# Designing a nanobody against a bacterial cupin domain

The target is a bacterial quercetin 2,3-dioxygenase C-terminal cupin domain-containing protein.

Target sequence: MRLLGSRDGRDGSISIHQDVNLYTAVLQEGETVSHALADKRVAWLQVVRGAVHLNDQMLTAGDGAAIAQESQITLQGASNDSEVLLFNMAA

Starting nanobody, numbered sequentially along the chain: QVQLVESGGGLVQPGGSLRLSCAASGFTFSTALMNWYRQVPGQGLEWVTSIAEGLPPFYADSVKGRFTVSRDNPKSTVSLQMNSLKPEDTGVYYCMAFEASGGGTPHWGQGTQVTVSS

The predicted pose of the binder on its target:
Amino acid sequence: MRLLGSRDGRDGSISIHQDVNLYTAVLQEGETVSHALADKRVAWLQVVRGAVHLNDQMLTAGDGAAIAQESQITLQGASNDSEVLLFNMAA
Amino acid sequence: QVQLVESGGGLVQPGGSLRLSCAASGFTFSTALMNWYRQVPGQGLEWVTSIAEGLPPFYADSVKGRFTVSRDNPKSTVSLQMNSLKPEDTGVYYCMAFEASGGGTPHWGQGTQVTVSS
């Protein structure tokens, strides 16, 4: 996943005033990406277009998921050019 | 305790404009991820836009360039300015707050009806 925004502007991301890390990914069908979710962080996953598997659950465009108490988020593209946003936030 | 109250829906002709408002209470608004979704007749729930403090807003392709989301932290309000409305924009519009400090909890409003019809 690619970091787009963070509190300290690290890794070429836009500096923001809140403790939120914004990530994006565009996945081809079958392509997998993993994201570590640190202790005391939560995430909102938004499917922008296409479809992804979040672990063993399929989400399609417009779907979102709240993620908490997981150390690892695994996404797999369920169609080509599937795009997601991940908001990784301090709990 | 947590409340999200949408308002501003109505009947409008194609090409018209509406401004939706969502008044929030019962949680820390300034750190919440604020969202608009819509329930379009005959389709599932569709994501419209997301706005986090300090980040630019993000929009679904179907509304980009026509809709503008904004937030007013002192008033605990998020707004959606909808211009150049089309019949396919008809639906029930929901405000959603993702409250990270509450353990990653989504909160939903009751919705406001938008009807675009000639």

All structures and binding outcomes here are computed predictions, and none comes from an assay.

## CDR3 and the surface around target W44

Round 1 tests the binder edits F98Y and G104A, both in CDR3. Relative to the starting design, our first reference, predicted binding deteriorates sharply. In the reference, F98 lies against target V42, A43, W44, A66 and M89, while G104 only grazes V42 and A66. A new hydroxyl may suit this largely nonpolar patch poorly, and a methyl at 104 may restrict the loop, but the variant has no reliable pose in which to check either idea.

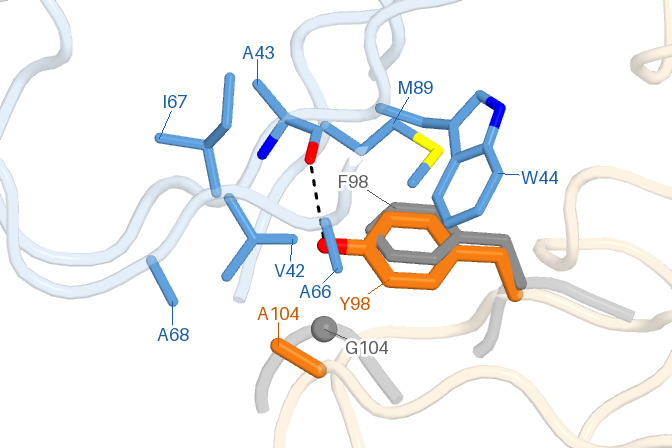
Binder edits F98Y and G104A near target V42, W44, A66 and M89, with old side chains gray, new ones orange and target residues blue. The close-ups each come from a single predicted structure, whose polar contacts are dashed; only those that persist from model to model count as bonds in the text.

Round 2 pairs F98M with S101M. In the model, this variant behaves as a severely compromised binder. Methionine keeps position 98 hydrophobic but replaces a flat ring with a flexible chain, and S101 previously just brushed target A90 and A91. The complex cannot be placed with confidence, so the new contacts are unknown.

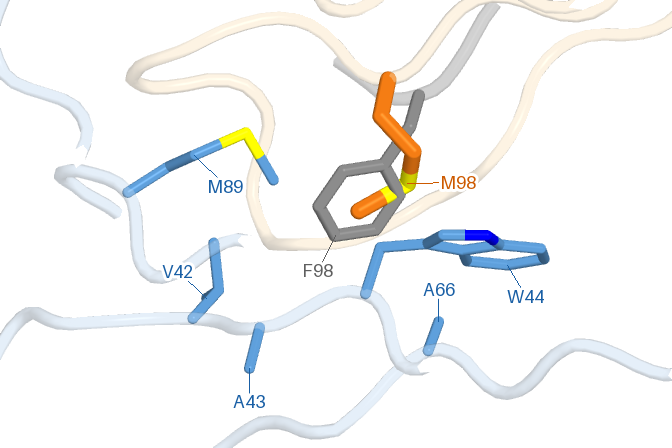
F98M beside target V42, A43, W44, A66 and M89.

## CDR2 and its CDR1 and CDR3 neighbours

Round 3 makes A52M and E53R in CDR2. Predicted affinity stands above that of the reference. A52 hardly reached target Q18, whereas M52 extends to V20, F87 and M89, plausibly covering hydrophobic surface that alanine was too short to use. R53 gives up the backbone hydrogen bond and packing that E53 had with Q18, and only skims I16, H17 and Q18.

Elsewhere in the binder, T31 gains contact with Q18, L55 reaches I14, and W47 forms a backbone hydrogen bond with G62. L33 loses M89, and Y37 no longer packs against Q46. Both edits enter the reference, though their contributions are not separated.

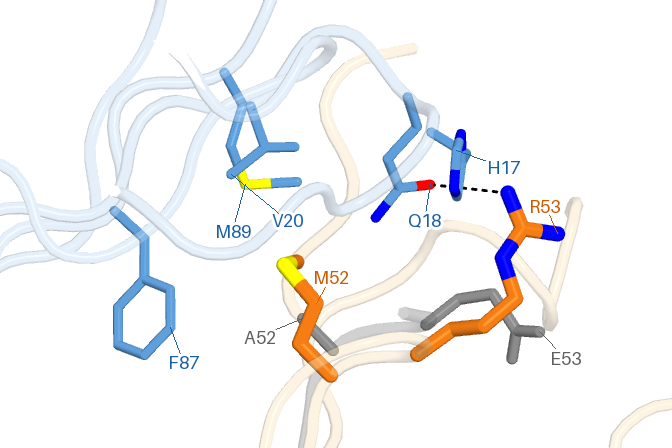
A52M and E53R with target H17, Q18, V20, F87 and M89.

Round 4 combines L33W in CDR1 with F98L. The prediction is a steep decline from the reference. L33 normally rests against target W44 and F87, where tryptophan may be too bulky, and leucine at 98 removes the aromatic ring next to W44. No dependable pose emerges to distinguish these explanations.

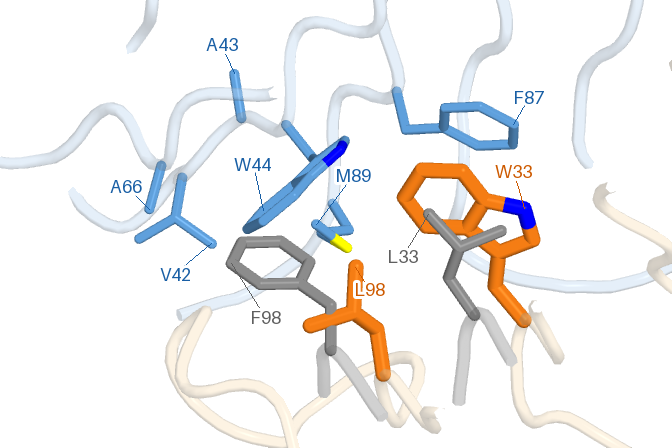
F98L and L33W among target V42, W44, A66, F87 and M89.

Round 5 introduces R53H and F98M. This mutant should bind far less avidly than the reference, according to the model. H53 makes a backbone hydrogen bond to target Q18, and M98 retains V42, W44, A66 and M89, losing only A43. So modest a change hardly explains the drop. Methionine may reach the same neighbours as phenylalanine while fitting them less well, although H53 could also contribute.

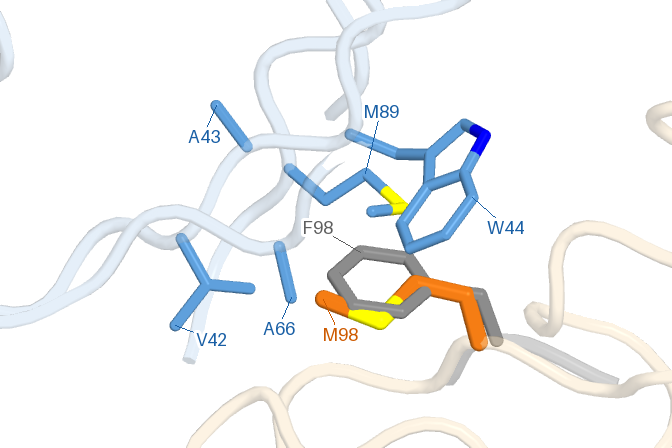
F98M against target V42, A43, W44, A66 and M89.

Round 6 replaces glycines with aromatics through G54Y in CDR2 and G103W in CDR3. Computed binding weakens greatly. Both glycines made only marginal contact. Y54 now leans on target I16 and H17, W103 meets Q69, and binder T31 gains a backbone hydrogen bond to Q18, but L55 loses L22. Added contact evidently need not help, perhaps because large rings disturb the loops that carry them.

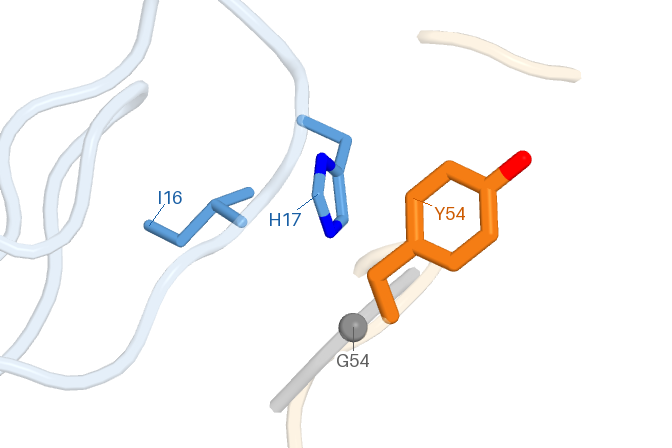
G54Y next to target I16 and H17.

Round 7 tests L55I in CDR2 and P106R in CDR3. The variant is modelled as an improved binder, and both edits are carried forward. I55 keeps target I14 and I16 but loses L22, while R106 contacts W44 as proline did. Binder W47 loses its backbone bond to G62, and A100 loses A91. These contacts do not explain the gain. Arginine can interact favorably with a tryptophan ring, but that is only a possibility here.

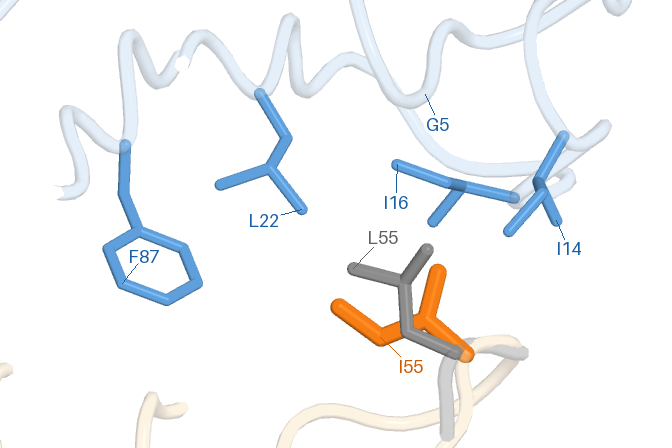
L55I with target I14, I16, L22 and F87.

## The central sheet and the loops at its edges

Round 8 makes F58W in CDR2 and G104E in CDR3. Predicted affinity falls far below that of the reference. W58 touches the same target residues as F58, namely L22, L85 and F87, so its extra bulk finds no new partner. E104 has no persistent contact where glycine grazed V42, and binder A100 regains A91. Crowding at 58 or an unpaired charge at 104 could be costly, but the contacts leave the cause open.

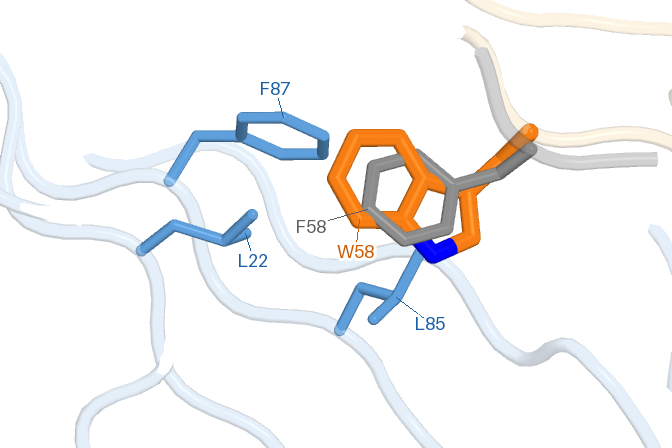
F58W beside target L22, L85 and F87.

Round 9 pairs L33A with G102R in CDR3. The calculation shows a large decline from the reference and yields no trustworthy pose. Alanine probably cannot span the distance to target W44 and F87 as leucine does. Meanwhile, a long charged side chain replaces a glycine that only skirted A91, so either edit could be responsible.

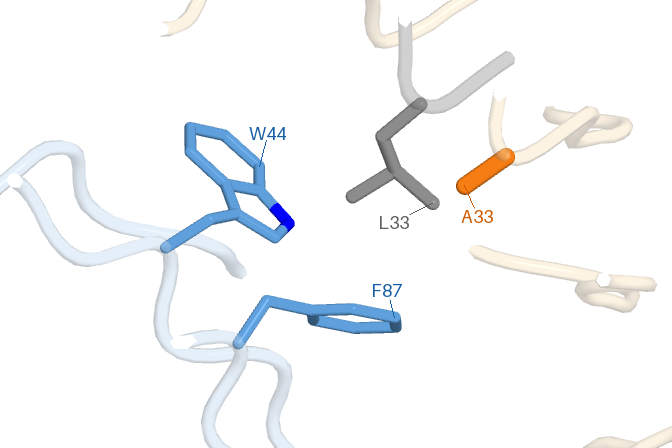
L33A facing target W44 and F87.

Round 10 introduces G54T and R106K. The mutant is expected to bind less avidly than the reference. T54 forms a hydrogen bond to the backbone of target I16, which glycine only brushed, and K106 stays against W44. Binder T31 gains a backbone bond to Q18, but M52 loses M89. That lost packing, or the exchange of arginine's flat guanidinium for an amine, may outweigh the new bonds.

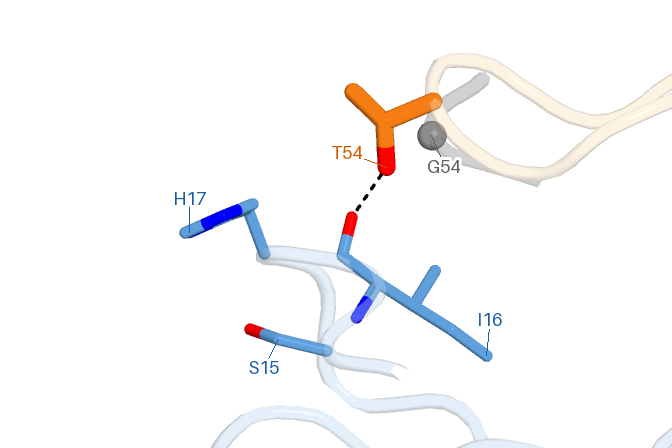
G54T alongside target S15, I16 and H17.

Round 11 makes S50I and F58V in CDR2. Predicted binding improves, and the pair joins the reference. S50 had no steady partner at this stage, whereas I50 rests on target F87. The smaller V58 keeps L85 and gains V48, giving up L22 and F87, both of which binder I55 now reaches.

The binder also loses the Y37 hydrogen bond to Q46, the W47 contact with V48 and the F98 contact with A43. A reasonable inference is that branched aliphatic side chains share this hydrophobic surface better than a serine and a large ring do.

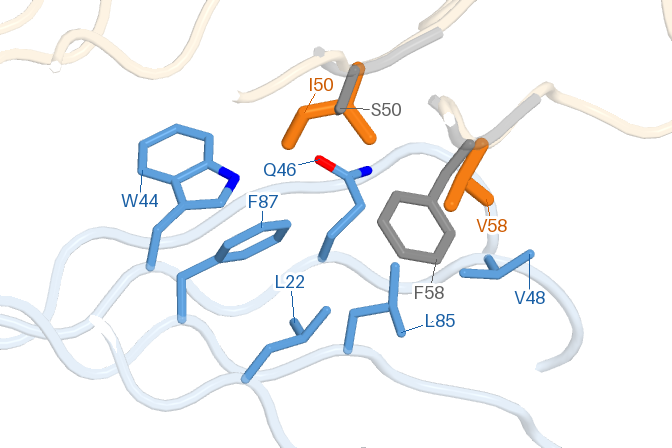
F58V and S50I with target L22, V48, L85 and F87.

Round 12 tests F98P and R106Y. The variant behaves as a much poorer binder in the model, and its pose is uncertain. Proline removes the ring that covered target V42, W44, A66 and M89, and it constrains the backbone. Tyrosine replaces another partner of W44 at 106, but any aromatic contact it might offer does not rescue the pair.

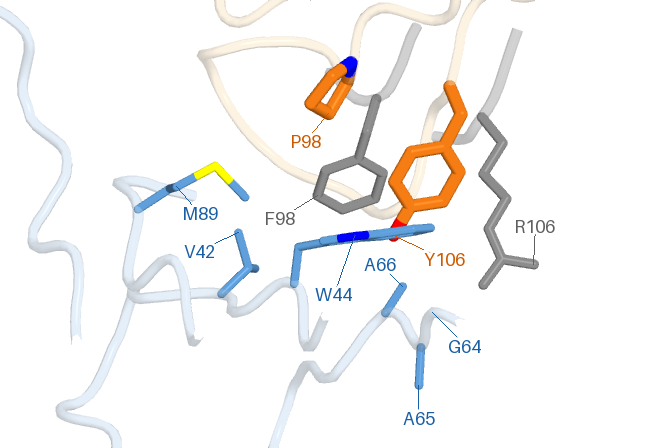
R106Y and F98P near target V42, W44, A66 and M89.

Round 13 combines L33V with Y59W in CDR2. Computed affinity stands below that of the reference. V33 keeps target F87 and gains M89 but loses W44, while W59, like tyrosine, scarcely meets V48. Binder I50 gains Q46, M52 loses M89, and I55 loses F87. The shifts suggest that leucine's reach to W44 is useful, though the edit at 59 prevents a firm assignment.

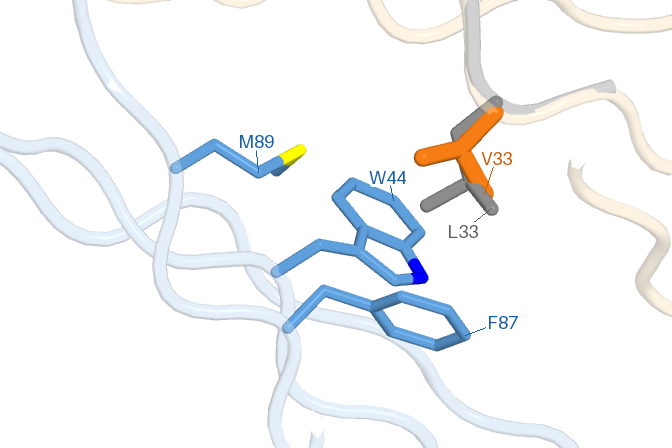
L33V with target W44, F87 and M89.

Round 14 makes I50S and M52Y. The result is a large predicted decline. S50 still touches target F87, though with less nonpolar surface to offer, and Y52 keeps V20 and M89 but loses F87. Binder Y37 recovers its bond to Q46, and W47 trades G62 for V48 and L85. V58 loses V48, and R53 loses a backbone bond to Q18 that it makes in the current reference. Poorer coverage of F87 is a plausible cause.

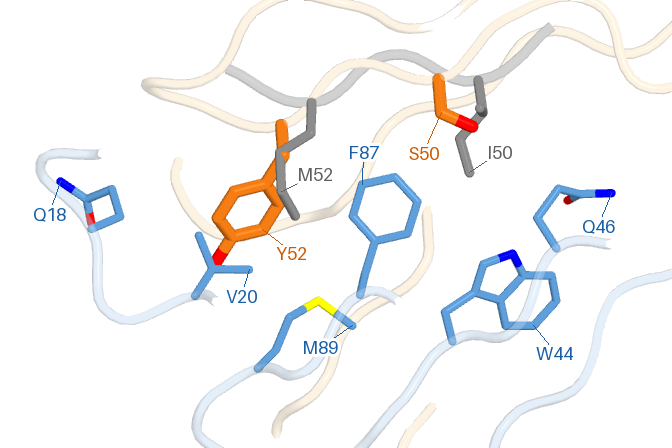
M52Y and I50S near target V20, W44, Q46, F87 and M89.

Round 15 pairs F98T with A100Y. The model indicates that this mutant should bind much less avidly than the reference. Small, polar threonine is an unlikely substitute for the ring beside target W44, and tyrosine may crowd the spot where A100 meets M89. Both remain conjectures because no convincing pose is found.

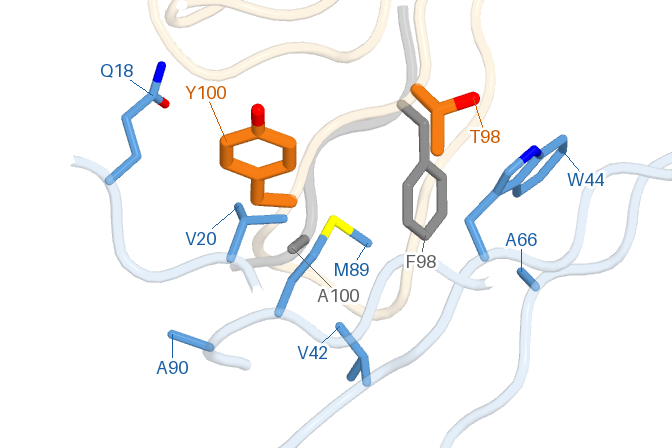
A100Y and F98T with target V42, W44, A66, M89 and A90.

## CDR2 and the target loop from I14 to Q18

Round 16 tests M52Y with R53E. Predicted binding deteriorates. Y52 contacts target I16, Q18, V20 and F87 but misses M89, and E53 only grazes I16 and Q18, without the backbone bond that R53 made to Q18. As in round 14, tyrosine fails to hold F87 and M89 together, which suggests that flexible methionine fits this space better.

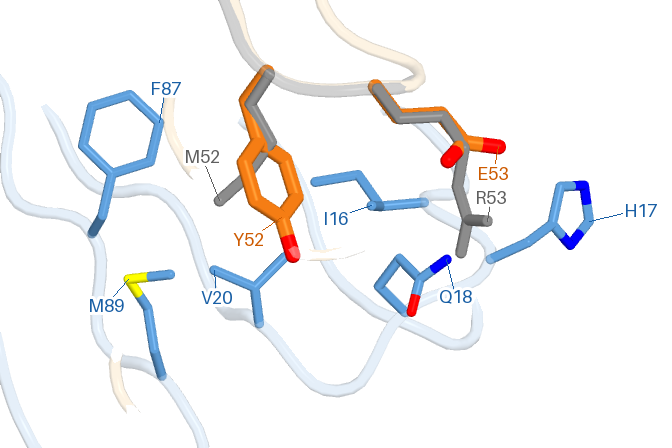
M52Y and R53E among target I16, H17, Q18, V20, F87 and M89.

Round 17 makes S30E in CDR1 and G54D. The variant is predicted to be an improved binder, and both edits are kept. E30, like serine, remains at the margin of target Q18. D54 lies against I16 and hydrogen-bonds to both the backbone and the side chain of H17. Binder R53 gains contact with H17, T31 takes over from R53 in making a backbone bond to Q18, and I55 gains I14 while losing F87.

A short carboxylate may match H17 in a way that tyrosine and threonine do not. This is an inference, since each was tested with a different second edit.

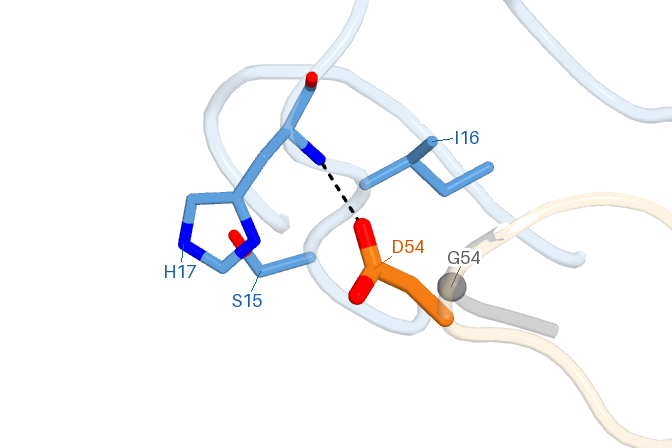
G54D beside target S15, I16 and H17.

## What the target wants

The best design overall carries S30E, S50I, A52M, E53R, G54D, L55I, F58V and P106R. It is predicted to bind far better than the starting nanobody, with a confidently modelled interface.

Final sequence: QVQLVESGGGLVQPGGSLRLSCAASGFTFETALMNWYRQVPGQGLEWVTIIMRDIPPVYADSVKGRFTVSRDNPKSTVSLQMNSLKPEDTGVYYCMAFEASGGGTRHWGQGTQVTVSS

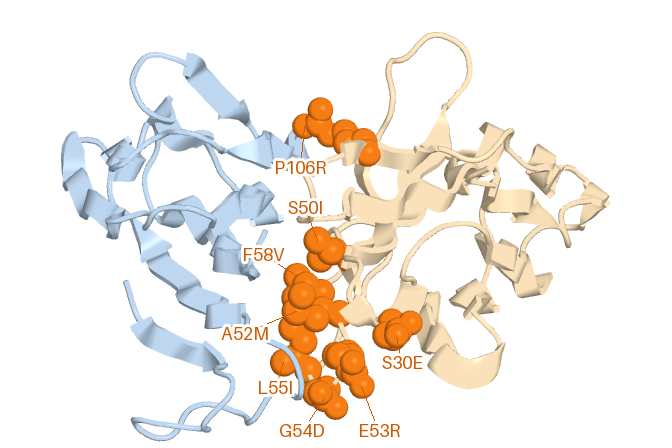
The whole final complex, with the target pale blue, the binder pale orange and side chains that differ from the start shown as orange spheres.

The predictions favor close hydrophobic coverage of the target's sheet. Around target W44 and M89, they favor keeping binder F98 and L33, supported by M96 and R106 at W44 and a small A100 at M89. Every variant that replaces F98 fares far worse, and every one that replaces L33 also declines, although each includes a second edit.

In CDR2, the predictions favor aliphatic side chains: I50 against target F87, M52 across V20, F87 and M89, I55 against I14, I16 and L22, and V58 against V48 and L85. Polar partners suit the edge, with binder D54 and R53 at target H17 and T31 at Q18. In the framework, W47 covers target Q46 and G62, and D61 forms a salt bridge with R49, although binder K64 places a like charge nearby. Neither W47 nor D61 was varied.

The predictions argue against larger aromatics at binder positions 33, 52, 54 and 58, and against replacing the CDR3 glycines at 102 to 104, with the caveat that all these edits came in pairs. They favor side chains sized to the available space over added bulk.